The surface of the target that the binder covered was made of an exposed strand, the loops around it and the neighboring helices. A strand offers backbone groups for hydrogen bonding, while helices mostly present side chains, and here those were a mixture of nonpolar, polar and charged. The target was a PqqD family protein from a Clostridiales bacterium, possibly a single domain of it, and the binder was a nanobody of 117 residues.

Target sequence: MKIKKGFVLRKVGGENIVVPVGEMSKSFHGMIKLNETGGFLWNFFLKEQSEEEAVAALLGEYEVSREEAERDVERFAEILRSNAFAE

Starting nanobody: DVQLVESGGGVVQPGGSLRLSCVASGYISDFFLVGWYRQAPGKEREKVAHITLRLAEIYADSAKGRFTISRDESKNTVYLQMNSLRPEDTAAYYCRAIDEDDRPDYWGQGTLVTVSS

Folding the sequences together gives this model.
Amino acid sequence: MKIKKGFVLRKVGGENIVVPVGEMSKSFHGMIKLNETGGFLWNFFLKEQSEEEAVAALLGEYEVSREEAERDVERFAEILRSNAFAE
Amino acid sequence: DVQLVESGGGVVQPGGSLRLSCVASGYISDFFLVGWYRQAPGKEREKVAHITLRLAEIYADSAKGRFTISRDESKNTVYLQMNSLRPEDTAAYYCRAIDEDDRPDYWGQGTLVTVSS
């Protein structure tokens, strides 16, 4: 799973904001507000990664249970798929 | 089965505010991706805002800066706070939920929002 080109992530007021740019702005007309975990996963999936690799990355970065990490990765992946943000 | 019931629609003046509620009844998992859609007469249904538990809020350009989606897990309720309303926001507003496990689409019956002077 890899996030498509054409997004910019910026921290604004302590929040992670993702907006489309370039060609992506023609197909997605909106913005995405991510919490800390969502911002981490966004950056992680800028390269081709598996969901299991993302779970391992969360476990290595945060004090979370495997169950919580798996849940967060599943939800994040569904965001990418249901909005066509991933290749 | 999950049932979604919207409320909070009504008639308001331009610049006014409304808060829509979507209450889920039945058994709902934490995996639900929940959002608001709207459909004006003669137009296609469009996304307004979506939320997942703790990770993301996604807003259409038409909504950003004016609308805020939120969730109260203890009440199985998703809200859409709509501020600075304009006549072009007039539409039927629908709640939608997607259960990741089985991936069924659940839709409410809608609540009407009319913005006119």

Residues are numbered sequentially along each chain, without an antibody numbering scheme. All structures were modelled, and every reported effect came from a computed assessment of the interface, with nothing measured. Each mutant was built on the current lead, the best design up to that point, and compared with it. The first lead was the starting nanobody, which could not be placed on the target with confidence.

The first mutant combined F to T at position 31 in CDR1 with L to F at position 55 and Y to M at position 59 in CDR2, and its predicted binding was weaker. These edits removed two aromatic rings and added one elsewhere. Neither parent nor mutant had a reliable placement, so the loss could not be traced to any contact or any single edit.

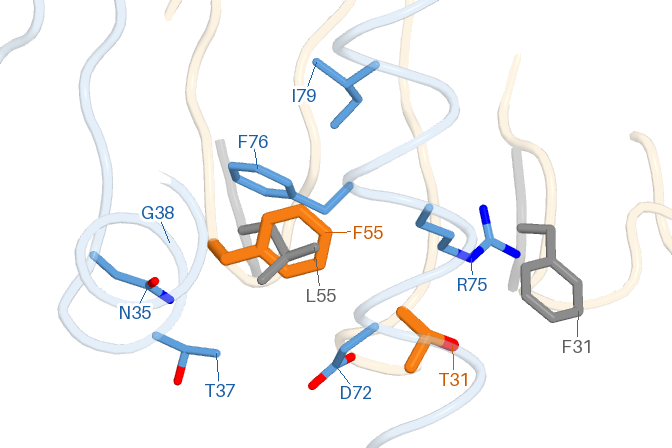
The edits L to F at position 55 and F to T at position 31 near target N35, T37, D72, R75, F76 and I79, with old side chains in gray, new ones in orange and target residues in blue. The close-ups each come from a single predicted structure, whose polar contacts are dashed; the description keeps to bonds found in a majority of the models.

The second mutant, with F to Q at position 31, R to V at position 54 and E to P at position 100, came out behind in the prediction. It altered all three CDRs, removing a ring and two charges and putting a proline into CDR3. Its position on the target remained uncertain, leaving no contacts to interpret.

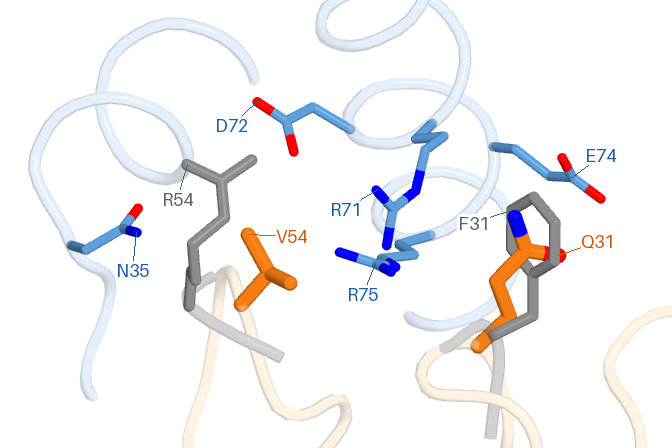
R to V at position 54 and F to Q at position 31, with target N35, R71, D72, E74 and R75.

A single edit, Y to N at position 59, was predicted to diminish binding. Asparagine is polar but has none of tyrosine's broad ring surface. The loss belonged to this edit alone, although without a dependable model of the complex its cause stayed unknown.

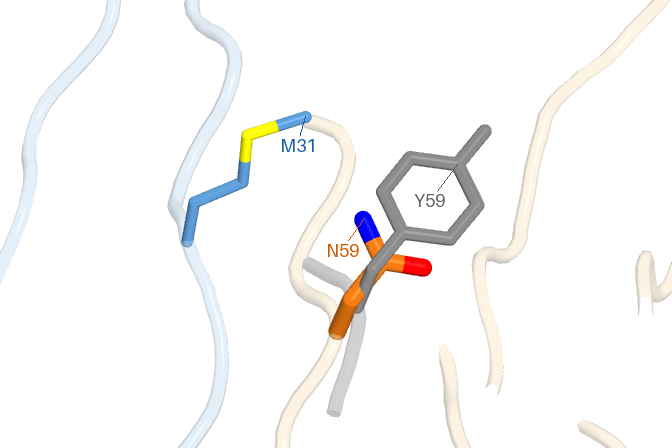
Y to N at position 59, with target M31.

Three adjacent CDR2 edits, R to V at position 54, L to V at position 55 and A to S at position 56, gave a predicted loss. They shortened two side chains and added a hydroxyl to the third. Once more the nanobody found no convincing place to sit.

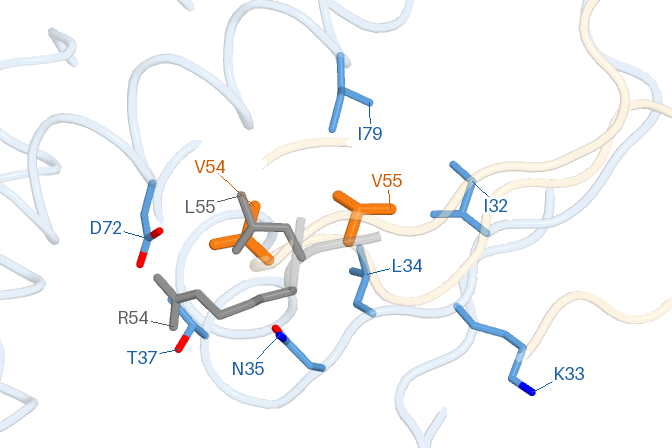
L to V at position 55 and R to V at position 54, with target I32, K33, L34, N35, T37, D72 and I79.

With I to A at position 58 and Y to I at position 59, predicted affinity was lower. Both edits trimmed side chains at the far end of CDR2, and the docking was still too doubtful to explain the result. The starting nanobody remained the current lead.

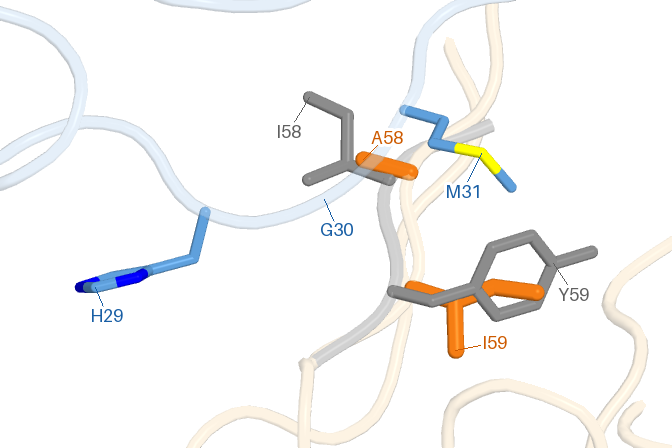
I to A at position 58 and Y to I at position 59, with target H29, G30 and M31 and the old binder laid onto the new pose.

The sixth mutant carried P to A at position 104, in CDR3, and was predicted to boost binding greatly. The nanobody now took up a defined position on the target, yet its A104 made no consistent contact there, so the effect was presumably indirect. Proline restricts the backbone and lacks an amide hydrogen, and replacing it may have let CDR3 adopt a shape better suited to the complex. The edit was carried forward in the current lead.

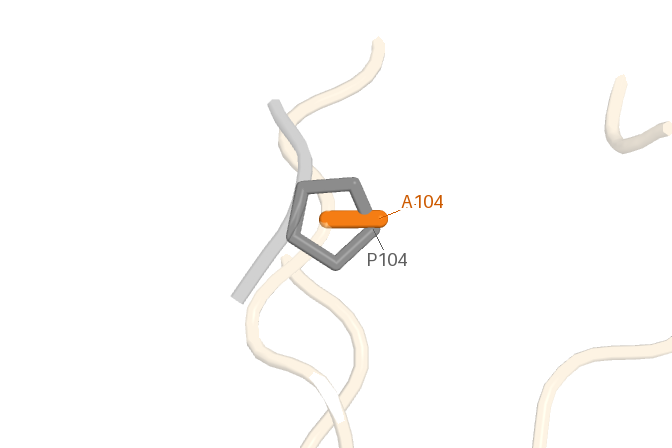
P to A at position 104, with the old binder laid onto the new pose and no target residue close enough to be drawn.

Next came T to F at position 52 and R to L at position 54 in CDR2, together with D to T at position 102 in CDR3, for a large predicted gain. The binder's T52 had rested against target I79, and the larger F52 reached both I79 and N83. The binder's R54 had placed a positive charge near target R75. Leucine removed that likely repulsion while keeping the backbone hydrogen bond to target N35. Position 102 made no lasting contact before or after.

The interface also grew elsewhere, as the binder's F32 settled against target I79 and S82 and its I58 against target F85. Wider nonpolar coverage and relief of the charge clash were both plausible causes, but no mutant separated them. All three edits entered the current lead.

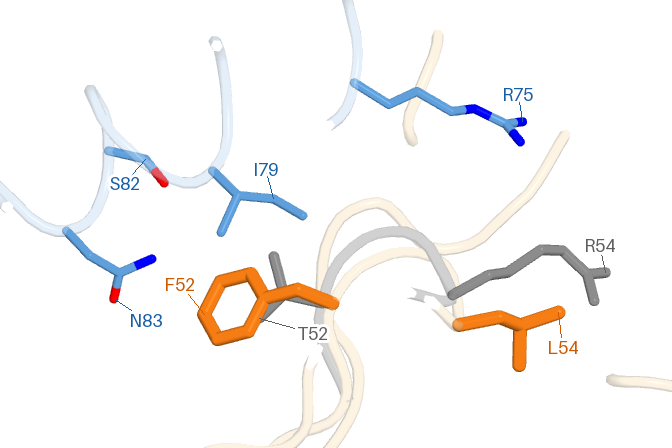
T to F at position 52 and R to L at position 54, with target R75, I79, S82 and N83.

The eighth mutant had F to A at position 32, V to M at position 34 and D to E at position 101, and it came out behind in the prediction. The ring of the binder's F32 had lain across target E78, I79 and S82, a stretch of helix that alanine no longer reached. Binder F52 also lost touch with target N83, and binder R103 stopped lying against target E78. Positions 34 and 101 had no regular contacts in either form, which made the missing ring the likeliest cause, though it was not tested alone.

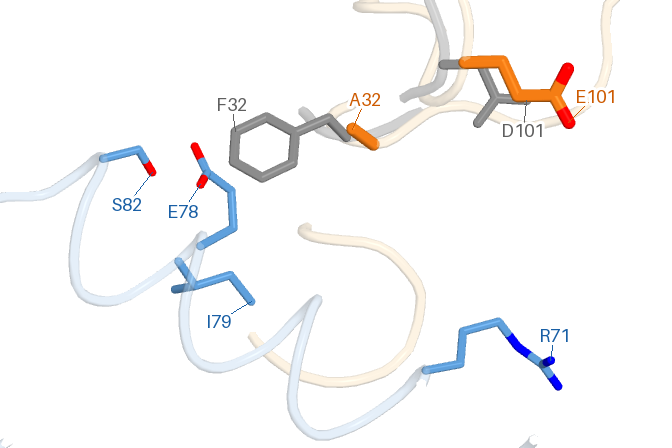
F to A at position 32 and D to E at position 101, with target R71, E78, I79 and S82.

L to P at position 53, in CDR2, made predicted binding weaker. Leucine had leaned on target R75, whereas proline formed a backbone hydrogen bond to it. The binder's R103 gained a salt bridge with target E74, but its F32 shifted from target I79 and S82 toward R75, and its F52 left N83. The proline probably reshaped the loop, and the new polar contacts apparently did not make up for the displaced rings.

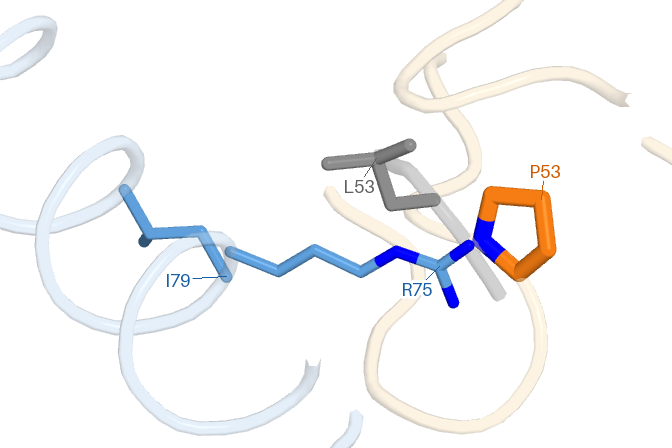
L to P at position 53, with target R75 and I79.

Pairing L to Y at position 55 with A to G at position 56 produced a large predicted loss. The binder's L55 had sat among target T37, R75, F76 and I79, with its backbone hydrogen bonded to that of target N35. Tyrosine kept that bond and the contacts with F76 and I79, but traded T37 and R75 for G38 and D72, hydrogen bonding to D72 as well. Position 56 only grazed the target strand as either residue. Meanwhile binder F32 lost target S82 and binder F52 lost N83. The hydroxyl may have pulled the loop out of place, or the glycine may have loosened it. Either way, extra hydrogen bonds did not guarantee a better prediction.

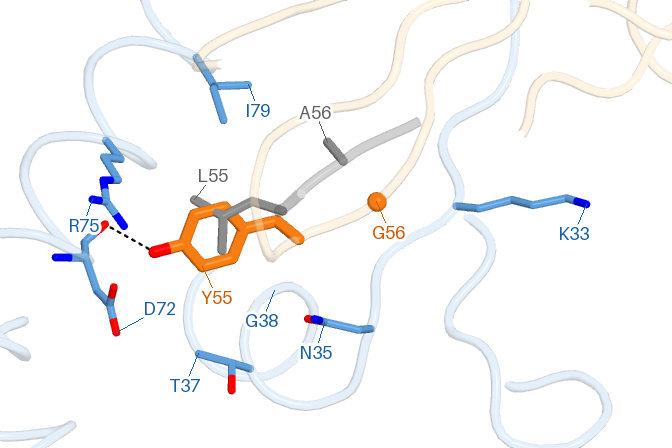
L to Y at position 55 and A to G at position 56, with target K33, N35, T37, G38, D72, R75 and I79.

I to T at position 28 left predicted binding essentially unchanged. This CDR1 residue stayed clear of the target in both forms, consistent with its tolerating a smaller, more polar side chain. The edit was not kept.

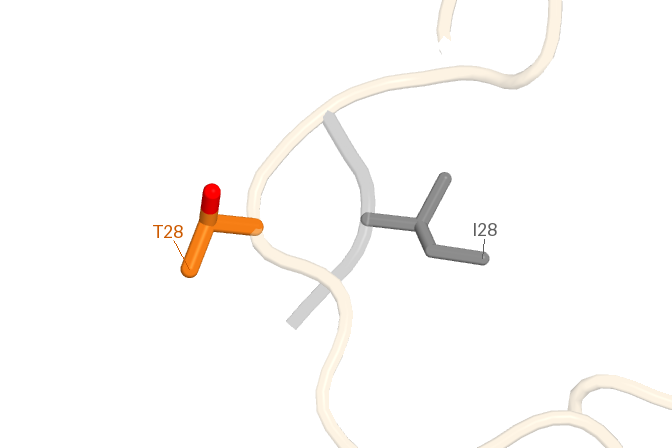
I to T at position 28, with no target residue close enough to be drawn.

The twelfth mutant joined D to T at position 30, in CDR1, with L to F at position 55, and came out ahead in the prediction. The binder's D30 had formed a salt bridge with target R75, which threonine merely brushed. Phenylalanine preserved the backbone bond to target N35 and leucine's contacts with T37, R75, F76 and I79, and it added D72. A fuller fit in this hollow between the helices was a reasonable explanation, though the two edits were not separated. The same phenylalanine had been part of the first mutant's predicted loss, but with different companions and in a nanobody with no settled placement. Both edits joined the current lead.

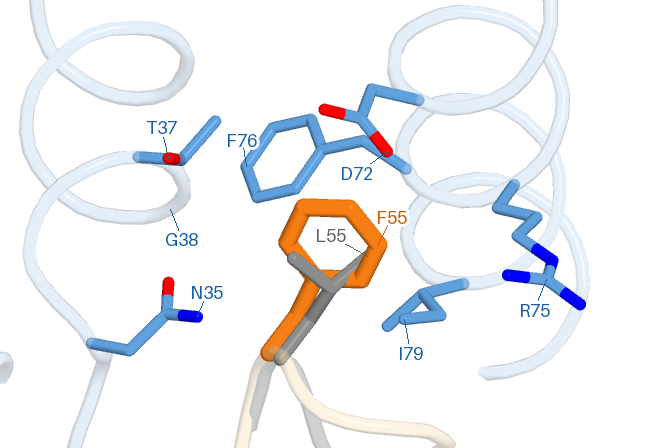
L to F at position 55, with target N35, T37, G38, D72, R75, F76 and I79.

When F to S at position 32 was combined with F to I at position 52, predicted affinity was much lower. The two binder rings had together covered target E78, I79, S82 and N83, meeting over I79. Without them the nanobody could no longer be placed confidently. This suggested that the pair anchored it on the helix, without showing how much each ring contributed.

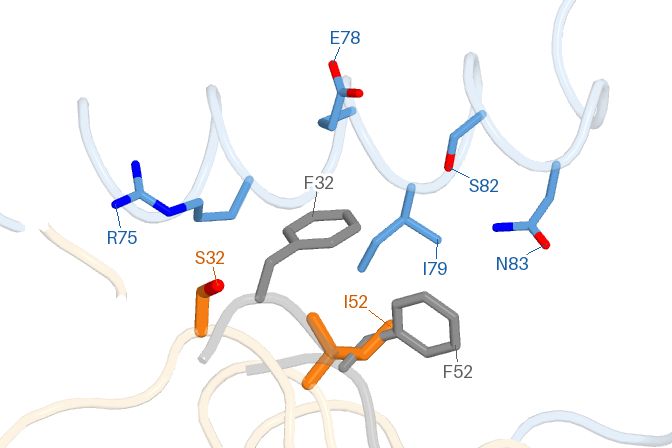
F to I at position 52 and F to S at position 32, with target R75, E78, I79, S82 and N83.

L to P at position 53 was tried again, now on the updated lead, and was predicted to diminish binding sharply. This time proline gave up leucine's contact with target R75 and made no hydrogen bond in return. Binder L54 moved against R75 and binder F55 reached target G38, while the binder's F32 and F52 lost target S82 and N83, respectively. In both backgrounds, then, proline appeared to disturb residues well beyond its own site.

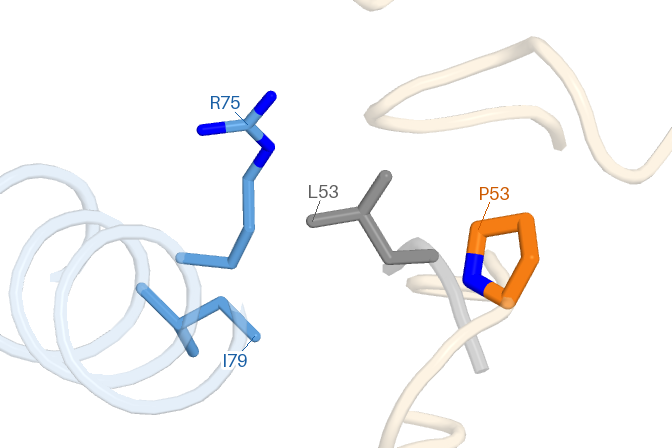
L to P at position 53, with target R75 and I79.

R to G at position 103, in CDR3, brought a large predicted loss. The arginine had lain along target E78 and formed a salt bridge with it, and glycine could do neither. As a lone edit, this was good evidence that the arginine mattered to the prediction, although glycine's flexibility may have added to the cost.

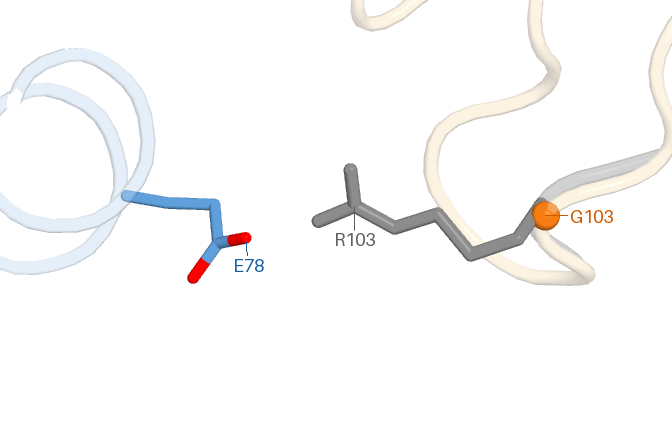
R to G at position 103, with target E78.

The sixteenth mutant contained F to M at position 55, I to Y at position 58 and Y to V at position 59, and its predicted binding was weaker. Methionine still reached target D72, F76 and I79 but lost T37 and R75. The binder's I58 had nestled among target F28, I32 and F85. Tyrosine there gave up F85, touched G30 and hydrogen bonded to the backbone of H29. Valine at position 59 lost the packing that tyrosine had made with target M31. The backbone bonds to target N35 and M31 survived, which pointed to poorer side-chain fit without singling out one edit.

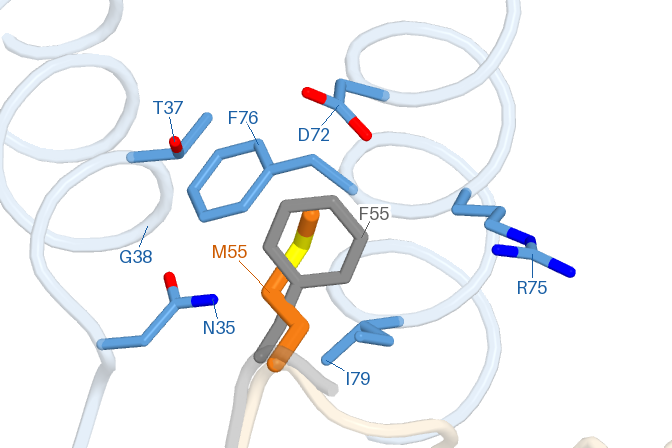
F to M at position 55, with target N35, T37, G38, D72, R75, F76 and I79.

F to G at position 55, made alone, lowered predicted affinity. The ring's contacts and the backbone bond to target N35 disappeared, leaving only a glancing touch on target K33. Binder L54 moved against target D72 and F76, partly taking over the vacated hollow, which may have softened the loss. Binder F32 and F52 again slipped off target S82 and N83, suggesting that position 55 helped hold the wider interface in place.

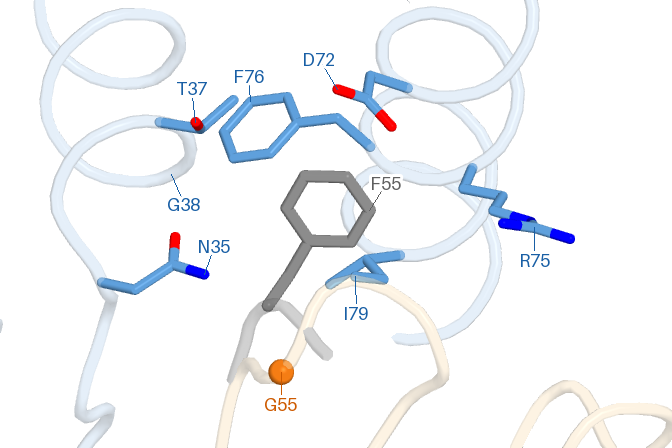
F to G at position 55, with target N35, T37, G38, D72, R75, F76 and I79.

A mutant with F to R at position 55, E to Q at position 57 and D to N at position 101 came out far behind in the prediction. Arginine abandoned the hollow and the bond to target N35, and binder L54 again shifted toward target D72 and F76. The binder's E57 had lain along target K33 and formed a salt bridge with it, whereas glutamine retained only the backbone bond. Position 101 lost a faint contact with target R71, and binder R103 no longer rested on target E78. Each edit made the binder more positive near a surface bearing K33, R71 and R75, so charge may have compounded the lost packing.

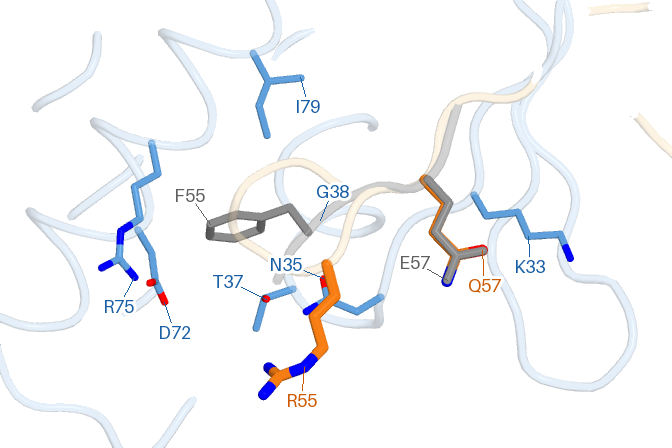
F to R at position 55 and E to Q at position 57, with target K33, N35, T37, G38, D72, R75 and I79.

F to E at position 55 with D to M at position 101 was predicted to diminish binding. Glutamate only skimmed target K33 and N35, losing the backbone bond and forming no salt bridge with target R75. Binder L54 once more moved toward target D72 and F76, binder F52 lost N83, and methionine dropped the slight contact with target R71. Both charges tried at position 55 had thus left the hollow, as would be expected of a site that prefers nonpolar side chains.

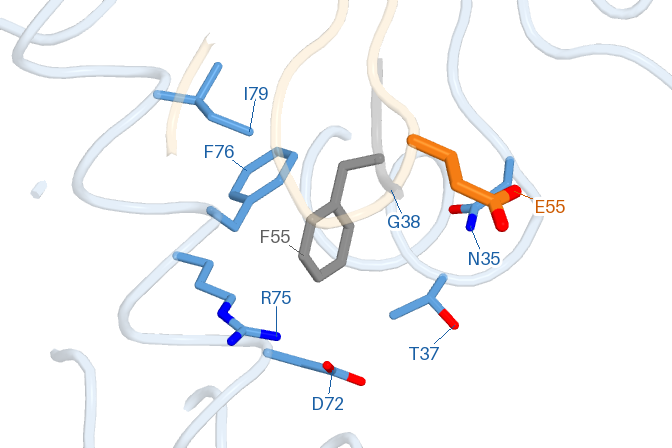
F to E at position 55, with target N35, T37, G38, D72, R75, F76 and I79.

The best design overall was the twelfth mutant, with a confidently modelled interface and predicted binding far stronger than at the start. It carried D to T at position 30, T to F at position 52, R to L at position 54, L to F at position 55, D to T at position 102 and P to A at position 104.

Final nanobody: DVQLVESGGGVVQPGGSLRLSCVASGYISTFFLVGWYRQAPGKEREKVAHIFLLFAEIYADSAKGRFTISRDESKNTVYLQMNSLRPEDTAAYYCRAIDEDTRADYWGQGTLVTVSS

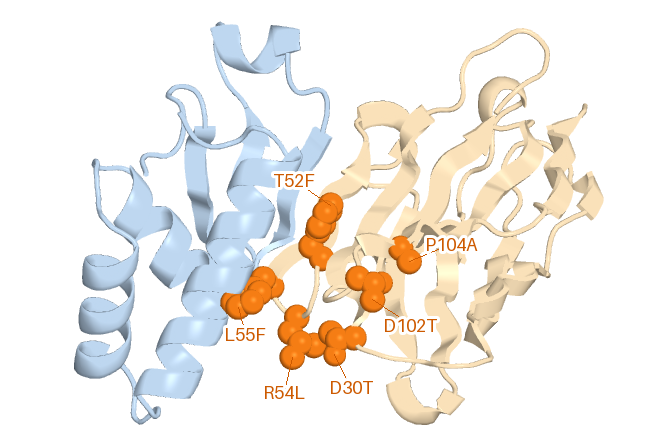
The whole final complex, with the target in pale blue, the binder in pale orange and side chains that differ from the start as orange spheres.

Taken together, the predictions favored a binder that paired its backbone with the target's exposed strand and covered the adjacent helices with nonpolar side chains. Binder L54, F55, E57, Y59 and D61 made backbone hydrogen bonds along the target from N35 to H29. Beside these, binder I58 met target F28, I32 and F85, while binder Y59 and the framework residue K64 lay against target M31. On the helices, the favored arrangement had phenylalanines at binder positions 32 and 52 over target I79, another at position 55 reaching target F76, and leucine at position 53 against target R75.

Around that core the predictions favored complementary charges, with binder R103 facing target E78, E57 facing K33, and E100 facing R71 and R75. Of these, only R103 was tested alone. They also favored alanine over proline at position 104, despite its lack of contact. The features to avoid, by the same predictions, were proline at position 53, glycine at 55 or 103 and, judging from combined edits, small side chains at 32 and 52, tyrosine or a charge at 55, and a positive charge at 54 beside target R75.